# Reading an antibody interface with a DUF2249 protein

The starting design was an antibody Fv of 224 residues, seated against a largely helical face of a DUF2249 domain-containing protein from Actinomycetes. All structures and binding outcomes described here were computed, so experiments might tell a different story.

Target sequence: MLESGVARTDLDVRGLPRERRHALITAAVDALVPGEGFVLANDHDPVHLRTLLAERYPGQLTWEYLAEGPALWRVMIGRQACC

Starting design: VH: QVQLLESGAVLARPGTSVKISCKASGFTLTDYLMHWVKQRPGQGLEWIGGNNPFSGRTMYDPKFQGRVTITADTSTSTVFMELSSLRSEDTAVYYCARDDENGFDYWGQGTLVTVSS VL: DIQMTQSPSSLSASVGDRVTITCKASQDISNHLSWYQQKPEKAPKSLIYYADKLQDGVPSRFSGSGSGTDYTLTISSLQPEDFATYYCLQLRNYPLTFGGGTKVEIK

The two are predicted to dock like this:
């Protein structure tokens, strides 16, 4: 049975200690191949994380909100297919 | 075992500079934004600036722009803040802090800088 | 710049009291607000992030609420170790800005 609003393929970090969240999200972004993406499921709007990732991969990432709280934030984070 | 360990107290003369260090352990410095906070004796907290150790990008409060330089050495997991042209109102405790996504979850123990004539 | 107005600046309370501290932002900060506790001669300690999320290891008597420009920290039953100064911080826009602080004293 699927939970409303959260897909089975989401990287759901809500319930993990905060230290583990950064490592999991960074590893998922580092592994992205151009044209691929994943959905981050988070308990808040991750704006400082967005800043960190945008500076780590300048001009290379896409960021699209699929759900904007209050309890569930879903963000599609993708790697640009080309230049 | 996240820890932020700051350098020792400093006694300085007006017009000189001070450079404070903040050594991080228990986490990868380049995964987090890092910040510096000032607290004058008996006063509140005041944000000075922050940086992204991965990129070297910095942001400063305009009140400190031009007198403060925040840097990082990722090979030693250390963040630095240098404050120049010291004046009496710079006497304060200076904290480093880790930004854990919408908050400062770990803080250094604070570095007392005393500026006296 | 976003101004943070924290009130009250101080209060006296007894063990077991319910304590409420407020922060008002000069513009919408969309829950990008955190709360800190500071005891004399100690570094601040994180209590609440993103307006209402409890930091790991913080007792459940602490809670945060609010949205937009108006935010509240509540201590449901004050304990002896809770006598401290409390600060809010907005993290929406640079420069980041703290509230002026609220000193909670025993009486």

The prefixes H: and L: mark the binder's heavy and light chains, and residues without a prefix belong to the target. Numbering runs sequentially along each chain and follows no antibody scheme.

The heavy chain covered the target helix running from Val47 to Arg56. In CDR-H1, H:Leu33 rested against His48 and Leu52, and H:Asp31 formed a salt bridge with Arg56. CDR-H2 gathered polar side chains around Glu55, while CDR-H3 reached from His48 across to Arg18 on another helix. The light chain lay along the target loop from Asp43 to Asp45 and also touched Arg18, Val47 and His48.

Each candidate was made from the best design so far, called the baseline, and compared with it.

## Candidate 1: H:p.Asp100Ser

The binder bearing H:p.Asp100Ser was predicted to hold the target less well than the baseline. In CDR-H3, H:Asp100 had engaged Arg18 through both a backbone hydrogen bond and a salt bridge. Serine has no charge to pair with arginine, so losing the bridge was a plausible cost. The variant could not be placed reliably enough to check this, and the starting design stayed.

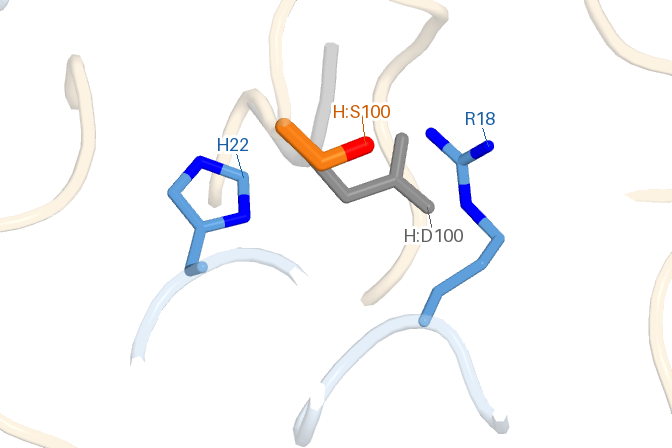
H:p.Asp100Ser is laid onto the earlier design's pose, with the old side chain gray, the new one orange, and target Arg18 and His22 blue. Each close-up shows one of several predicted models, with close polar atoms joined by dashes; only those that persist from model to model count as bonds in the text.

## Candidate 2: H:p.Leu33Ile

Benchmarked against the baseline, the H:p.Leu33Ile variant ranked lower for predicted binding. Leucine had fitted against His48 and Leu52, whereas the isoleucine variant had no dependable pose. The two side chains are similarly hydrophobic, but isoleucine branches closer to the backbone. That suggested a need for a particular shape here, and leucine was kept.

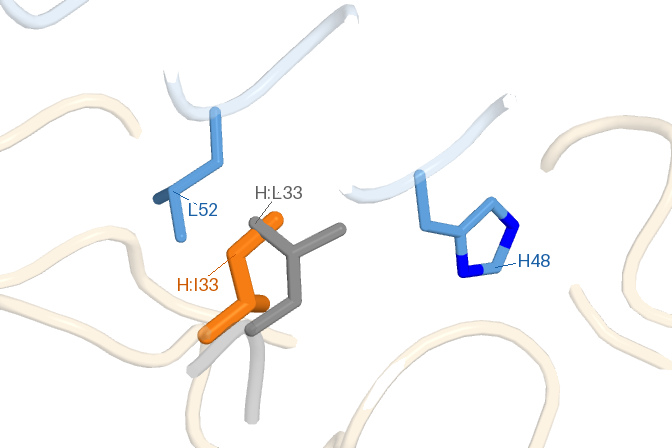
H:p.Leu33Ile is shown beside target His48 and Leu52.

## Candidate 3: H:p.Asn52Pro and H:p.Asp99Ala

Here H:p.Asn52Pro and H:p.Asp99Ala together lowered computed binding. H:Asn52 in CDR-H2 had hydrogen-bonded to Glu55, and H:Asp99 in CDR-H3 had both touched and hydrogen-bonded to His48. Neither new side chain can make such bonds, and proline also constrains the backbone. With the new arrangement uncertain and neither replacement tried alone, the loss could not be divided between them. Both were dropped.

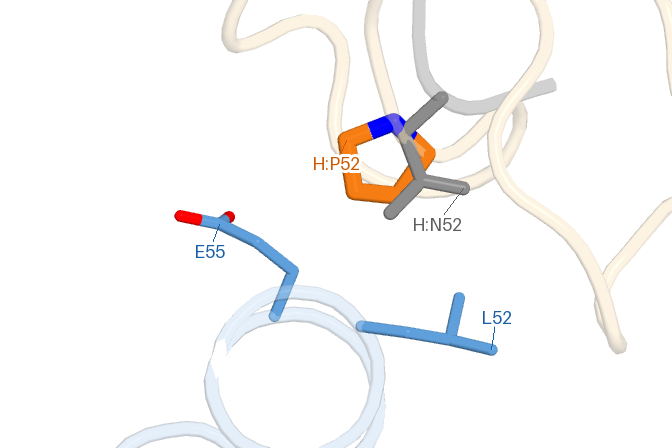
H:p.Asn52Pro is shown with target Leu52 and Glu55.

## Candidate 4: L:p.His32Tyr

The L:p.His32Tyr variant was expected to bind more weakly than the baseline. In CDR-L1, L:His32 had lain against Asp45 and Val47, where the target loop enters a helix. The larger tyrosine may have been awkward at this junction, though no trustworthy pose showed how. Histidine stayed.

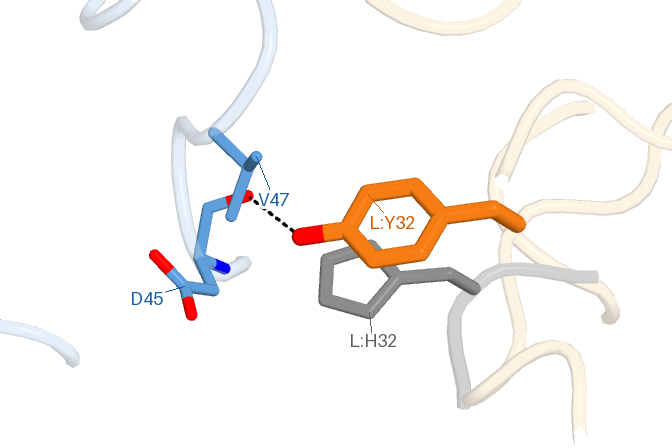
L:p.His32Tyr is shown next to target Asp45 and Val47.

## Candidate 5: H:p.Phe54Glu

The modelled interaction suffered with H:p.Phe54Glu. The CDR-H2 phenylalanine had leaned on Arg56, and a glutamate might seem a natural partner for that arginine. However, the variant yielded no reliable pose, and so no evidence of a salt bridge. Glutamate gave up a nonpolar surface and brought negative charge near Glu55, either of which could have hurt. It was not adopted.

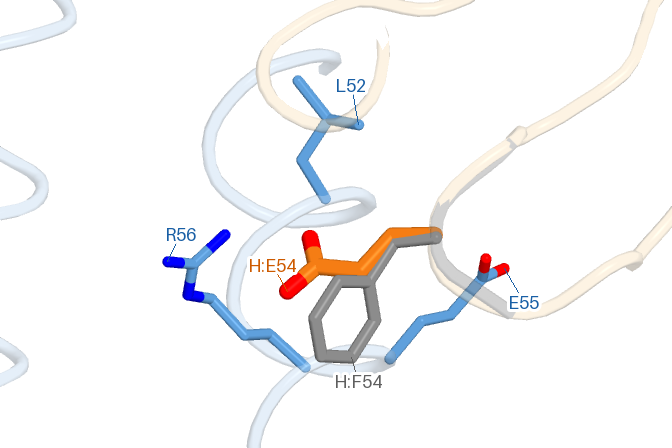
H:p.Phe54Glu is laid onto the earlier design's pose near target Leu52, Glu55 and Arg56.

## Candidate 6: L:p.Asn93Asp

The model estimated that L:p.Asn93Asp boosted binding. Neither asparagine nor aspartate at this CDR-L3 position made a persistent contact with the target, so the contacts did not explain the gain. An indirect effect of the added charge was possible. The variant became the baseline.

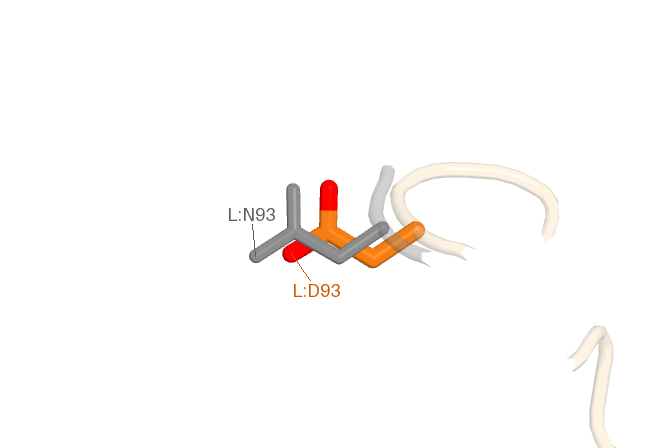
L:p.Asn93Asp is shown with no target residue close enough to be drawn.

## Candidate 7: H:p.Leu33Val

The binder bearing H:p.Leu33Val was predicted to stick far less well than the baseline. Its placement was uncertain, but valine is shorter than leucine and would probably struggle to reach His48 and Leu52. It also branches near the backbone, as isoleucine does. Both results fitted a preference for leucine's shape, with lost bulk perhaps adding a further penalty. The baseline stood.

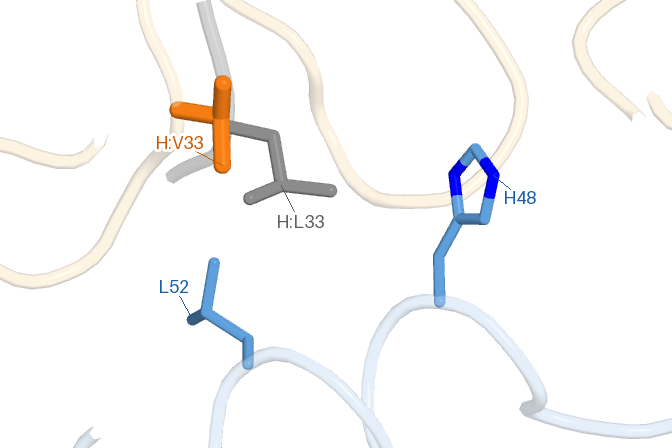
H:p.Leu33Val is shown facing target His48 and Leu52.

## Candidate 8: H:p.Gly103Ala

Set against the baseline, the H:p.Gly103Ala variant ranked higher for predicted binding. The CDR-H3 glycine had made no lasting target contact, and alanine only grazed Arg18.

More happened around it. H:Glu101 gained a backbone hydrogen bond to Arg18 and a hydrogen bond to the backbone of Leu49, and H:Ser55 settled against Glu55. Meanwhile, H:Asn102 lost its hydrogen bond and packing with His44. Alanine permits fewer backbone conformations than glycine, so it may have steadied the loop in a useful shape. It joined L:p.Asn93Asp in the baseline.

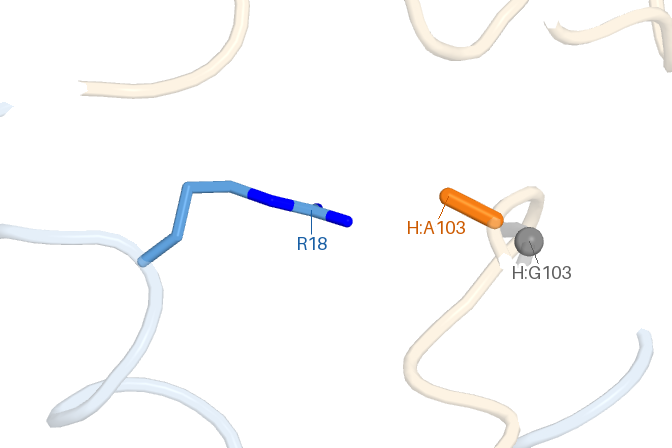
H:p.Gly103Ala is shown near target Arg18.

## Candidate 9: H:p.Tyr32Gln and H:p.Asn52Lys

Here H:p.Tyr32Gln and H:p.Asn52Lys sharply lowered predicted binding. The first removed the CDR-H1 ring that had rested on His22. The second exchanged a short hydrogen-bonding partner of Glu55 for a long, charged one. Lysine complements glutamate in charge, but it may have lacked room beside H:Arg57. No dependable structure emerged, and either replacement could have caused the loss, so neither was kept.

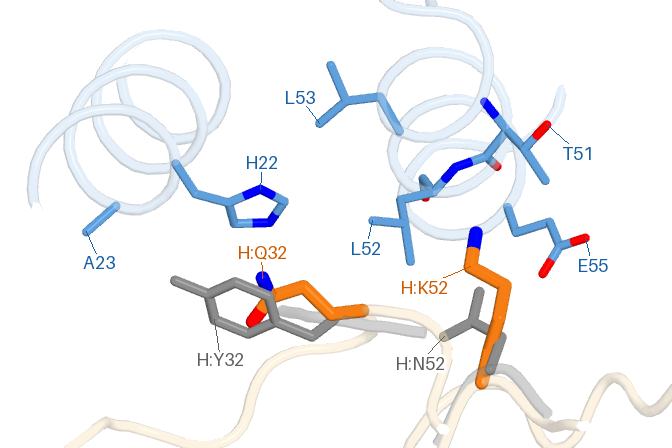
H:p.Asn52Lys and H:p.Tyr32Gln are laid onto the earlier design's pose among target residues including His22, Leu52 and Glu55.

## Candidate 10: H:p.Arg57Tyr

The H:p.Arg57Tyr variant was expected to show much weaker binding than the baseline. In CDR-H2, H:Arg57 had lain along Glu55 and formed a salt bridge with it. Tyrosine put a rigid, neutral ring where a flexible, positive chain had been. Shape, charge or both may have mattered, but the pose was too uncertain to say. Arginine remained.

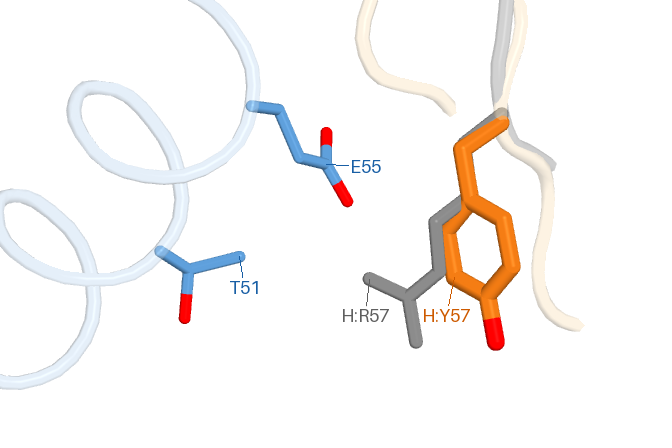
H:p.Arg57Tyr is shown with target Thr51 and Glu55.

## Candidate 11: L:p.His32Tyr

The computed interaction suffered greatly when L:p.His32Tyr was tried on the updated baseline. This time the tyrosine could be placed: it kept histidine's contacts with Asp45 and Val47 and added a hydrogen bond to Asp45. Elsewhere, H:Ser55 no longer pressed against Glu55. These small changes did not explain so large a drop, and they showed that an extra hydrogen bond need not mean a better design. Histidine was again retained.

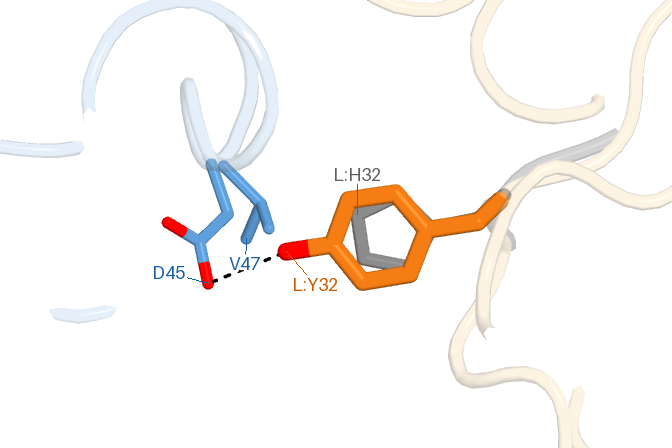
L:p.His32Tyr is shown against target Asp45 and Val47.

## Candidate 12: H:p.Ser55Asp and L:p.Leu91Phe

The model estimated that H:p.Ser55Asp with L:p.Leu91Phe greatly diminished binding. H:Ser55 had touched and hydrogen-bonded to Glu55, where an aspartate would face a like charge. In CDR-L3, L:Leu91 had nestled against His48 and made a backbone hydrogen bond to it, an arrangement that phenylalanine might crowd. Both explanations remained guesses, since the pair had no reliable pose. Neither replacement went forward.

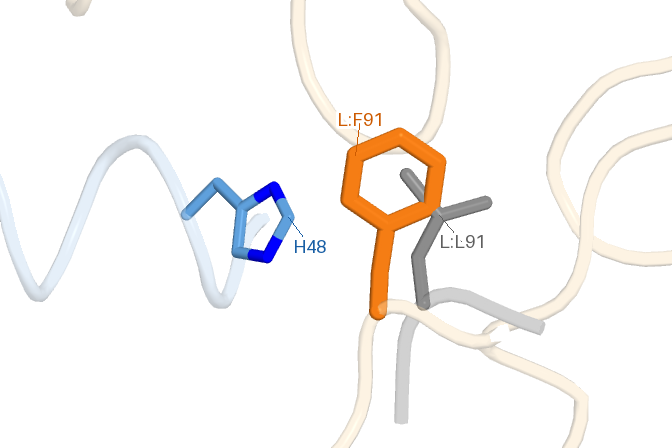
L:p.Leu91Phe is shown beside target His48.

## Candidate 13: L:p.Tyr49His

The binder bearing L:p.Tyr49His was predicted to grip the target far more weakly than the baseline. By this stage the framework residue L:Tyr49 lay against both Arg18 and Asp43 and hydrogen-bonded to Asp43. Histidine touched and hydrogen-bonded to Arg18 but no longer reached Asp43.

Elsewhere, H:Asp100 gained a salt bridge with Arg18, and H:Ser55 lost its packing against Glu55. H:Glu101 gained a hydrogen bond to the Val47 backbone while losing its bond to His44 and its packing against Leu49. The longer tyrosine may have been valuable because it spanned helix and loop, and it was kept.

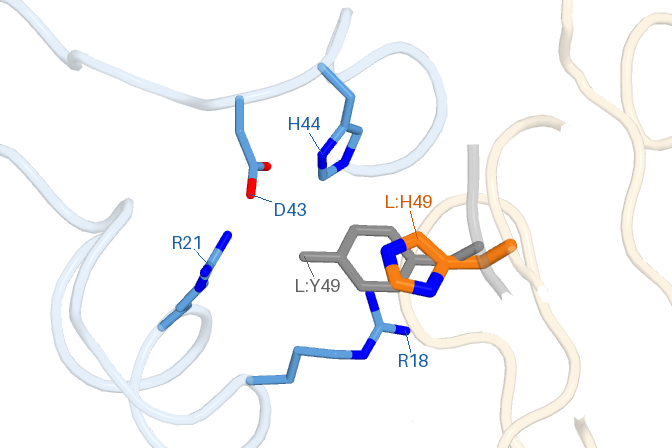
L:p.Tyr49His is shown with target Arg18, Arg21, Asp43 and His44.

## Candidate 14: H:p.Asp100Ser

Compared with the current baseline, the H:p.Asp100Ser variant ranked higher for predicted binding. In this background H:Asp100 had offered Arg18 only a backbone hydrogen bond, which serine preserved. L:Tyr49 gained a hydrogen bond to Arg21, and L:Gln55 came to rest on Arg18. H:Glu101 lost packing against Pro46 and His48, as did H:Ser55 against Glu55.

The same replacement had fared worse in the starting design, where the aspartate made a salt bridge. With that bridge absent, the charge was presumably dispensable, and a smaller residue may have let the light chain approach Arg18. Serine entered the baseline.

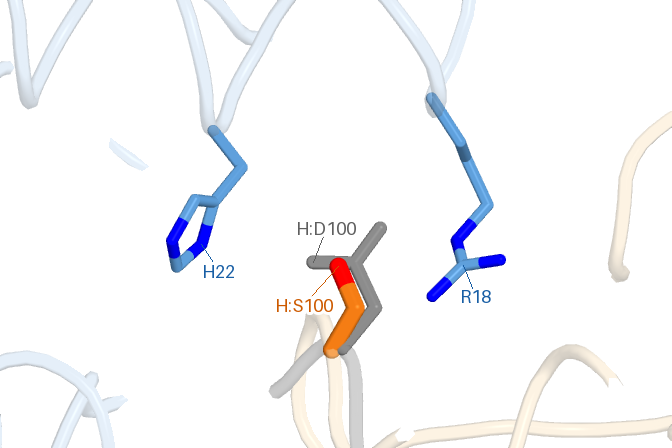
H:p.Asp100Ser is shown near target Arg18 and His22.

## Candidate 15: H:p.Phe54Leu and L:p.Gln55Glu

Here H:p.Phe54Leu and L:p.Gln55Glu together raised computed binding. H:Leu54 maintained phenylalanine's contact with Arg56. In CDR-L2, L:Glu55 formed a salt bridge with Arg18 in place of glutamine's hydrogen bond and packing.

H:Glu101 also gained contact with His22, while H:Ser100 lost its backbone bond to Arg18. Glu19 lost both its salt bridge with H:Arg98 and its unfavorable proximity to H:Asp105. The new charge pair at Arg18 was an appealing explanation, but neither replacement was tested alone. Both were carried forward.

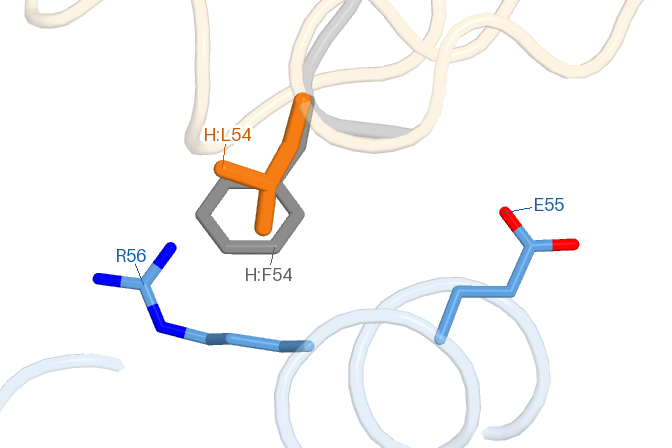
H:p.Phe54Leu is shown beside target Glu55 and Arg56.

## Candidate 16: H:p.Arg57Lys

The H:p.Arg57Lys variant was expected to bind about on par with the baseline. Lysine still lay along target Glu55, though without arginine's salt bridge. Read alongside the tyrosine result, this suggested that a long, flexible, positive side chain mattered more than that particular bridge. With no clear gain, the baseline kept arginine.

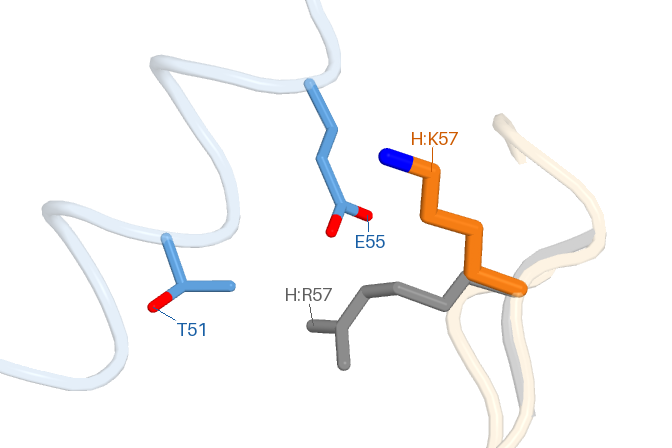
H:p.Arg57Lys is shown with target Thr51 and Glu55.

## Candidate 17: L:p.Tyr50Ser and L:p.Leu91Phe

The predicted interaction suffered with L:p.Tyr50Ser and L:p.Leu91Phe. The CDR-L2 tyrosine had covered His44 and Asp45, whereas serine scarcely reached His44. L:Phe91 leaned on Val47 and gave up leucine's packing and backbone hydrogen bond with His48.

H:Glu101 gained contact with Arg21 and a hydrogen bond to His44, and H:Asn102 bonded to the Asp45 backbone, apparently without making up the difference. L:p.Leu91Phe had only ever been tried in pairs, so its own effect remained unknown. The baseline was unchanged.

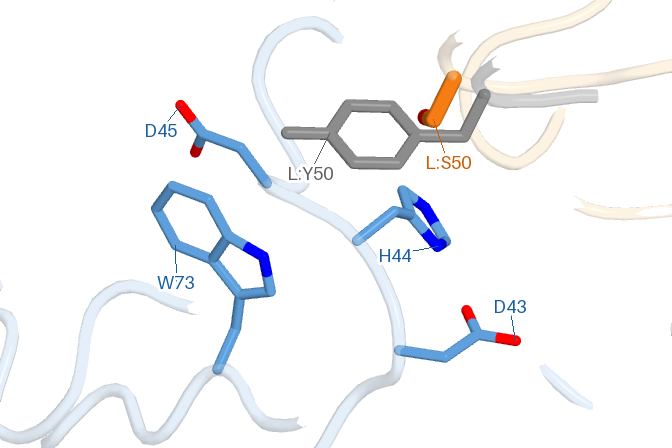
L:p.Tyr50Ser is shown with target Asp43, His44, Asp45 and Trp73.

## The resulting design

The best design overall was candidate 15, carrying H:p.Phe54Leu, H:p.Asp100Ser, H:p.Gly103Ala, L:p.Gln55Glu and L:p.Asn93Asp. It ranked far above the start for predicted binding, and its interface was modelled with confidence.

Final design: VH: QVQLLESGAVLARPGTSVKISCKASGFTLTDYLMHWVKQRPGQGLEWIGGNNPLSGRTMYDPKFQGRVTITADTSTSTVFMELSSLRSEDTAVYYCARDSENAFDYWGQGTLVTVSS VL: DIQMTQSPSSLSASVGDRVTITCKASQDISNHLSWYQQKPEKAPKSLIYYADKLEDGVPSRFSGSGSGTDYTLTISSLQPEDFATYYCLQLRDYPLTFGGGTKVEIK

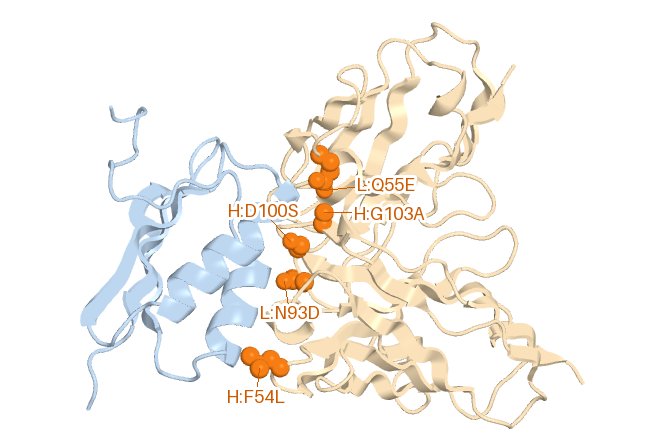
The whole final complex is shown with the target pale blue, the binder pale orange, and side chains that differ from the start as orange spheres.

## What this target wanted from a binder

Along the helix from His48 to Arg56, the predictions favored closely matched shapes. H:Leu33 suited His48 and Leu52 better than isoleucine or valine did, while H:Asp99, L:Leu91 and L:Leu96 completed the surroundings of His48. Target Glu55 was best served by the small hydrogen-bond donors H:Asn52 and H:Ser55, although these were changed only in pairs, and by arginine or lysine at H:57. Arg56 paired with H:Asp31 and accepted phenylalanine or leucine at H:54.

Across Asp43 to Val47, the favored designs kept the rings of L:Tyr49, L:Tyr50 and L:His32, and they kept H:Tyr32 against His22. Around Arg18, the best design combined an acidic L:Glu55 and contacts from L:Asp56 and H:Glu101 with small residues at H:100 and H:103. L:Asp93 was favored for reasons the contacts did not reveal.

The predictions argued against early branching at H:33, glutamate at H:54, tyrosine at H:57 or L:32, and histidine at L:49. They favored serine at H:100 only in a background where aspartate no longer formed a salt bridge with Arg18, so that choice depended on the rest of the interface.